The starting design is an 81-residue minibinder against NMA1593, a putative HTH-type transcriptional regulator from Neisseria meningitidis.

Target sequence: MRLTTKGRFAVTAMLDLAMNAQTGAVKLSAISERQNISLSYLEQLFGKLRRAGLVESLRGPGGGYILAAPAARINIAQIIAAAEDRLDATQCGSKANCHHGAPCLTHDLWENLNKTINDYLGSVTLQSIIEQKNNGDGSRVVQFTHIH

Starting design: SREMIRAIKEIIAEHERQYEYHKRKLERHKRYIRAYAKYYSKDERMNLEIRRMEYQDDVDEAAMKIAVLRLVLREEERKLQ

Co-folded model of the target and the binder:
Amino acid sequence: MRLTTKGRFAVTAMLDLAMNAQTGAVKLSAISERQNISLSYLEQLFGKLRRAGLVESLRGPGGGYILAAPAARINIAQIIAAAEDRLDATQCGSKANCHHGAPCLTHDLWENLNKTINDYLGSVTLQSIIEQKNNGDGSRVVQFTHIH
Amino acid sequence: SREMIRAIKEIIAEHERQYEYHKRKLERHKRYIRAYAKYYSKDERMNLEIRRMEYQDDVDEAAMKIAVLRLVLREEERKLQ
Repeated sequence: MRLTTKGRFAVTAMLDLAMNAQTGAVKLSAISERQNISLSYLEQLFGKLRRAGLVESLRGPGGGYILAAPAARINIAQIIAAAEDRLDATQCGSKANCHHGAPCLTHDLWENLNKTINDYLGSVTLQSIIEQKNNGDGSRVVQFTHIH
Repeated sequence: SREMIRAIKEIIAEHERQYEYHKRKLERHKRYIRAYAKYYSKDERMNLEIRRMEYQDDVDEAAMKIAVLRLVLREEERKLQ
């Protein structure tokens, strides 16, 4: 529903990876240094991202991570879904049984809000963010620490 | 209706209980950091702070739901006046 701390770090890390993997696999220690995210936290995030099929690990010397698909095919909703254990905005979880009409009313509100957010985030790709940054800024370095 | 108002109030009370649970969890974690952070590495201290942020996210979510539900309640109460 809202962008949480975990979701923000996952998006930041994926953007950094997308921008830096063109010359080879990217080490999580490098992302940790560039983005000021704990290395052990990135290791946990990337475990989730790999299980979701968004990144691949490459073993051995010179190893690290790469995107599992082109940046144009990876949207922000996928990244947040992979990083979050749960994306249900409803607290009643449809299990409220709508006993008196009020749970049905508020349930539909939360469902519609959740759908709107997911539709927007599903429309935004890693590539589209990178292109917008490049068009508005001639810098080769993209600062992700201010993403909210 | 009066039935709807009572149902909304019960839902608010449930979210208020969730808020208090998350708030206690956050405060317990903050106390843990104050007592023990100095015994952890820099990376682990960053992890403790990230965890604090995650617990704060849970508090803020519950607070937002309560605020929205109170607006809905006020509108329903207005309809009875």

The binder's second helix supplies most of the interface. Its early turns meet target residues Asn36 to Tyr41, its middle crosses target Thr5, and its far end rests on target Trp110. The first helix touches the target's loop residues Gln91 and Ala102. All structures and binding outcomes here are predicted, not measured. Each candidate modifies the baseline, the best design so far.

## Candidate 1

D43L+D57L+V68F ranks worse and is dropped. In the baseline, binder Asp43 hydrogen-bonds to target Ser38, Leu39 and Ser40, Asp57 bonds to target Thr5, and Val68 lies against target Trp110. Leucine side chains cannot make those bonds, a plausible cost, but the candidate has no reliable pose to confirm it.

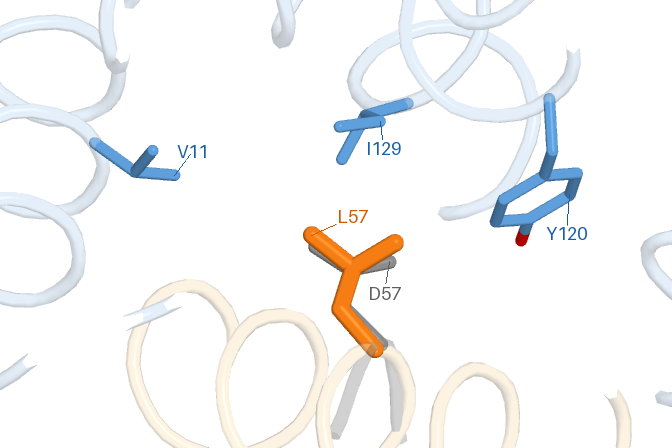
D57L near target Val11, Tyr120 and Ile129, with the old binder overlaid on the new pose (old side chain gray, new orange, target residues blue). Here and below, any dashes link polar atoms that lie close in one sampled model; a bond that most other predictions lack is treated as absent in the text.

## Candidate 2

H15F+I50F is predicted to impair binding, so the baseline stays. The rings replace binder His15, which touches target Gln91, and binder Ile50, which sits against target Phe9 and Tyr41. The new complex is too uncertain for its contacts to explain the loss.

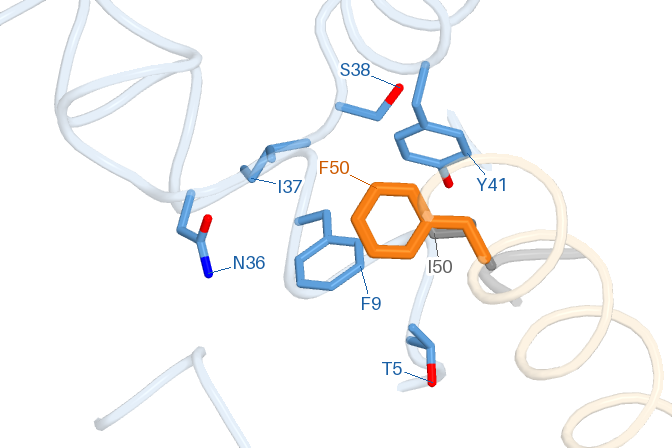
I50F among target Thr5, Phe9, Ile37 and Tyr41.

## Candidate 3

With A7L+Q18L+M53H, the modelled interface deteriorates, and nothing is kept. Binder Ala7 and Gln18 contribute little contact beforehand, whereas Met53 leans on target Thr5. Histidine may fit there less well than flexible methionine, but without a dependable pose the cause remains open.

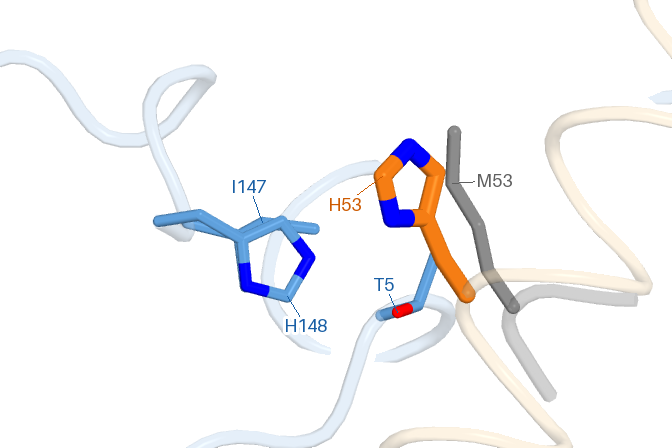
M53H with target Thr5, Ile147 and His148.

## Candidate 4

A7Q+K65R ranks slightly better and becomes the baseline. Binder Gln7 reaches target Ala102, where alanine had no steady partner. Binder Arg65 keeps lysine's hydrogen bond to the target Ala89 backbone and its contact with target Trp110. Either the added reach or arginine's broad, flat end could account for the gain.

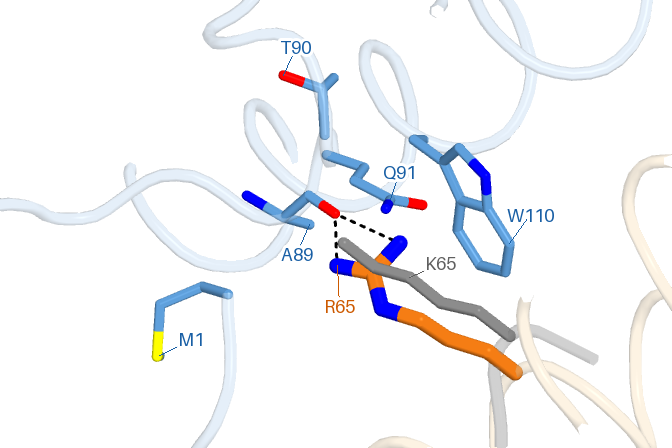
K65R beside target Ala89, Gln91 and Trp110.

## Candidate 5

I8F+E14T+I50F leaves predicted binding about unchanged and is not kept. Binder position 8 adds target Thr106 to its Leu105 contact, while position 14 stays peripheral. Binder Phe50 retains target Phe9 and Tyr41 and adds Thr5 and Lys6, but binder Asp43 loses hydrogen bonds, perhaps offsetting the extra packing. Phe50 is thus tolerable here, so it cannot simply be blamed for candidate 2.

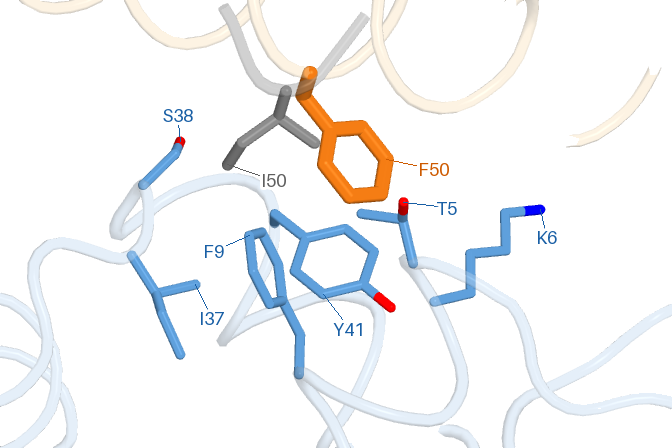
I50F with target Thr5, Lys6, Phe9 and Tyr41.

## Candidate 6

The predicted effect of Q7T+I8F is neutral, and the baseline holds. On the first helix, position 7 shifts from target Ala102 to Leu105, and position 8 from target Leu105 to Thr106. This looks like an exchange of partners with little net benefit.

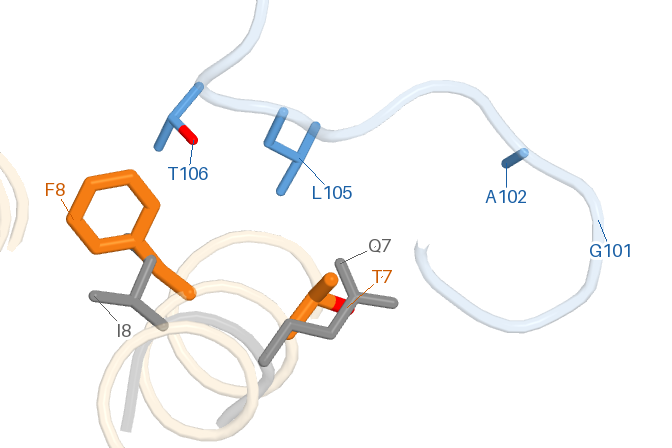
Q7T+I8F near target Ala102, Leu105 and Thr106.

## Candidate 7

I11W+D43N is expected to be a weaker binder and is set aside. Binder Trp11 keeps isoleucine's contacts with target Ala102 and Thr106 and adds Cys92 and Cys98. Binder Asn43, however, only grazes target Ser38 and Leu39, losing aspartate's hydrogen bonds. That site starts a target helix, where exposed backbone NH groups generally favor a negative charge, so removing it may outweigh the new packing.

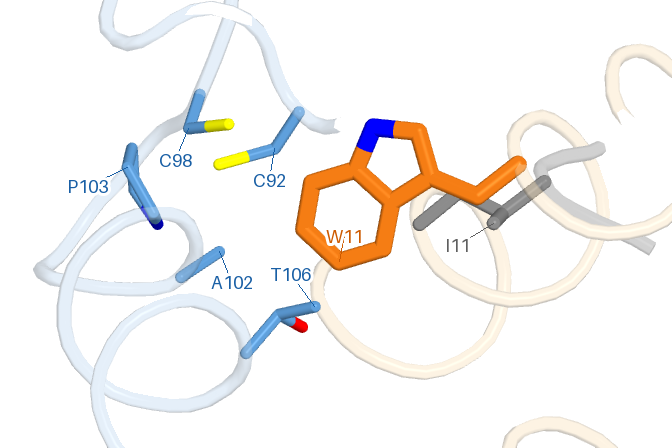
I11W among target Cys92, Cys98, Ala102 and Thr106.

## Candidate 8

I50M+E54M+L69I ranks level with the baseline, which stays. Binder Met50 adds target Ile37 and Ser38 to its aromatic neighbors. Binder Met54 trades a hydrogen bond to target Tyr41 for packing, and position 69 loses contact with target Trp110. Gains and losses along the second helix may cancel.

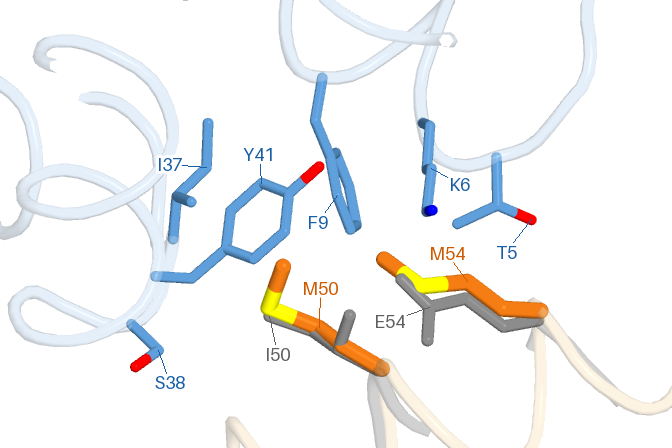
I50M+E54M with target Thr5, Lys6, Phe9 and Tyr41.

## Candidate 9

For E14M+E61W, the predicted effect is slightly negative, and neither is retained. Binder Met14 settles against target Gln91, where glutamate only brushed His99. Binder Trp61 touches target Arg2 and Ala89 but gives up the salt bridge to Arg2, which the new packing may not quite repay in this combination.

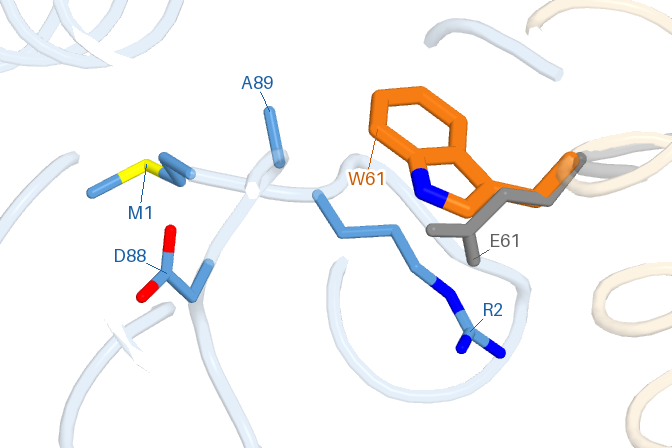
E61W beside target Met1, Arg2, Asp88 and Ala89.

## Candidate 10

E61W+V68I makes little difference to predicted binding and is not adopted. Binder Trp61 again forfeits the salt bridge, now resting on target Met1 and Ala89. Binder Ile68, a carbon larger than valine, contacts target Leu109 as well as Trp110, possibly compensating.

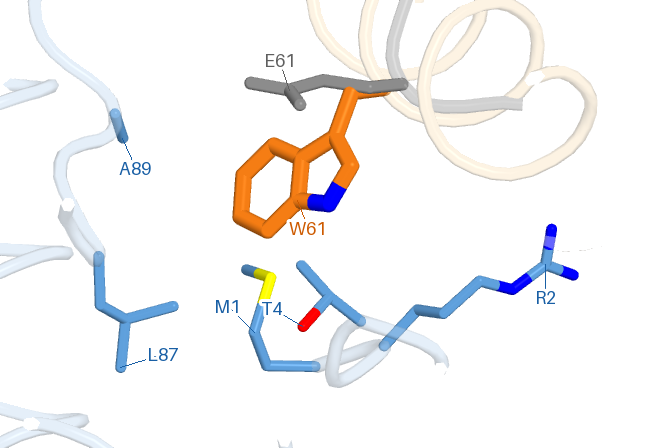
E61W with target Met1, Arg2 and Ala89.

## Candidate 11

The modelled interface deteriorates with E54Y+R65Y, leaving the baseline in place. Binder Tyr54 preserves the contact with target Thr5 and the hydrogen bond to Tyr41. Binder Tyr65 stays against target Trp110 but loses the bond to the Ala89 backbone. That makes position 65 the likelier cause, though neither substitution is tested alone.

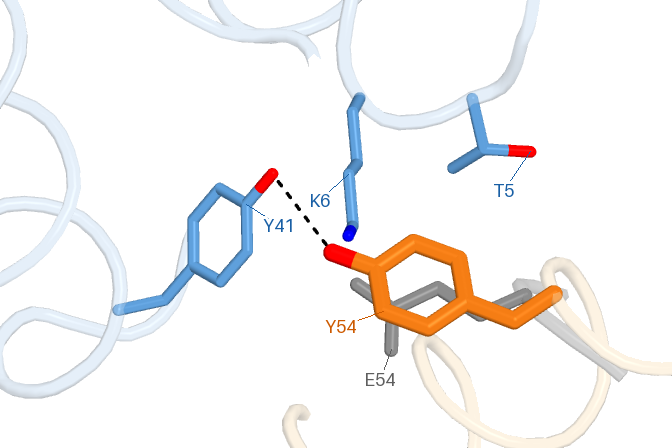
E54Y next to target Thr5, Lys6 and Tyr41.

## Candidate 12

Q18E+M46S ranks worse and is discarded. Binder Glu18 turns a marginal contact with target Gln91 into a hydrogen bond, but Ser46 loses most of methionine's packing across target Asn36, Ile37 and Ser38. Binder Asp43 and Glu54 also lose hydrogen bonding, suggesting that Met46 helps seat this stretch of helix.

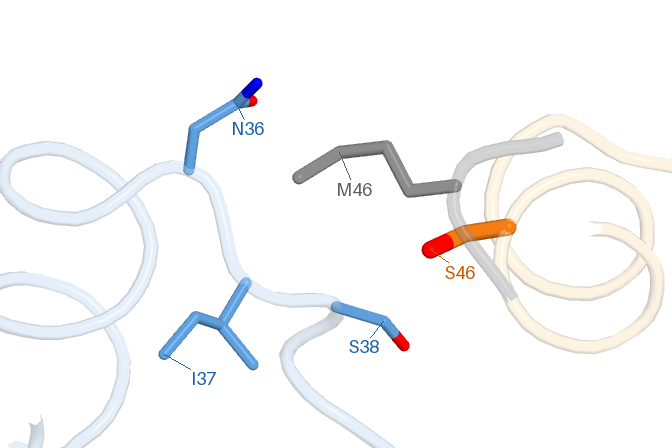
M46S opposite target Asn36, Ile37 and Ser38.

## Candidate 13

I11E+D43E is predicted to improve binding, and both are carried forward. Binder Glu43 gives up the hydrogen bond to target Ser38, keeps those to the Ser40 side chain and Leu39 backbone, and adds the Ser40 backbone. The longer acid may cap this target helix better. Binder Glu11 keeps target Thr106 but loses Ala102; its share of the result cannot be separated.

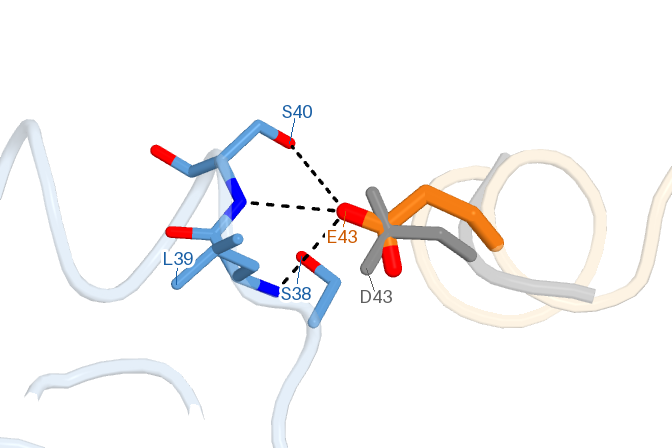
D43E at target Ser38, Leu39 and Ser40.

## Candidate 14

M4A+E61W+V68I ranks slightly better and becomes the baseline. Binder position 4 remains marginal near target Leu105, and Trp61 swaps the salt bridge with target Arg2 for contact with Gln91. Binder Ile68 stays on target Trp110, which gains a hydrogen bond from binder Glu11 and loses binder Met64. Since E61W+V68I is neutral in candidate 10, the gain may depend on M4A or on the changed baseline.

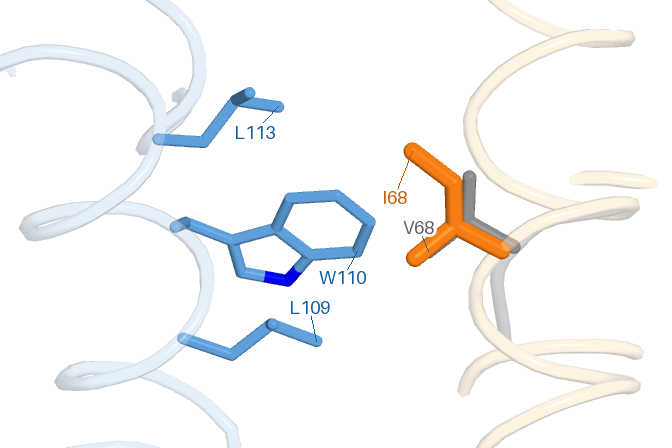
V68I beside target Leu109, Trp110 and Leu113.

## The resulting design

Candidate 14 is the overall best, carrying M4A+A7Q+I11E+D43E+E61W+K65R+V68I. It ranks far better than the start, with moderate confidence in its predicted interface.

Final sequence: SREAIRQIKEEIAEHERQYEYHKRKLERHKRYIRAYAKYYSKEERMNLEIRRMEYQDDVDWAAMRIAILRLVLREEERKLQ

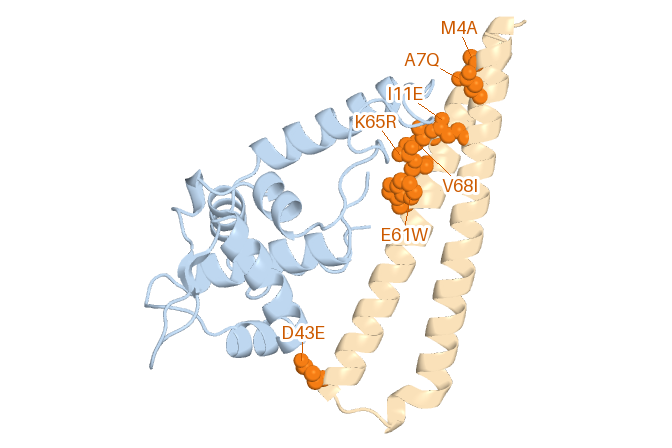
The final complex, with the target pale blue, the binder pale orange and side chains that differ from the start as orange spheres.

The predictions favor a long helix with polar anchors and hydrophobic packing between them. At one end, they prefer an acid at binder position 43, best as glutamate, facing the backbone of target Leu39 and Ser40, with binder Asn47 bonding to the nearby serines. Binder position 46 suits a long nonpolar side chain, and position 50 accepts several hydrophobic ones against target Phe9 and Tyr41. Binder Asp57 hydrogen-bonds to target Thr5, while the salt bridge at position 61 appears dispensable.

At the other end, the favored arrangement has arginine or lysine at binder position 65 reaching the target Ala89 backbone, aliphatic residues at 68 and 69 covering target Trp110, and binder Glu11 bonding to target Thr106 and Trp110.

The predictions argue against removing the charge at binder position 43, shortening 46 to serine or losing the backbone bond at 65, and extra aromatic bulk on the first helix brings no evident gain. Because every candidate combines substitutions, these preferences remain inferences.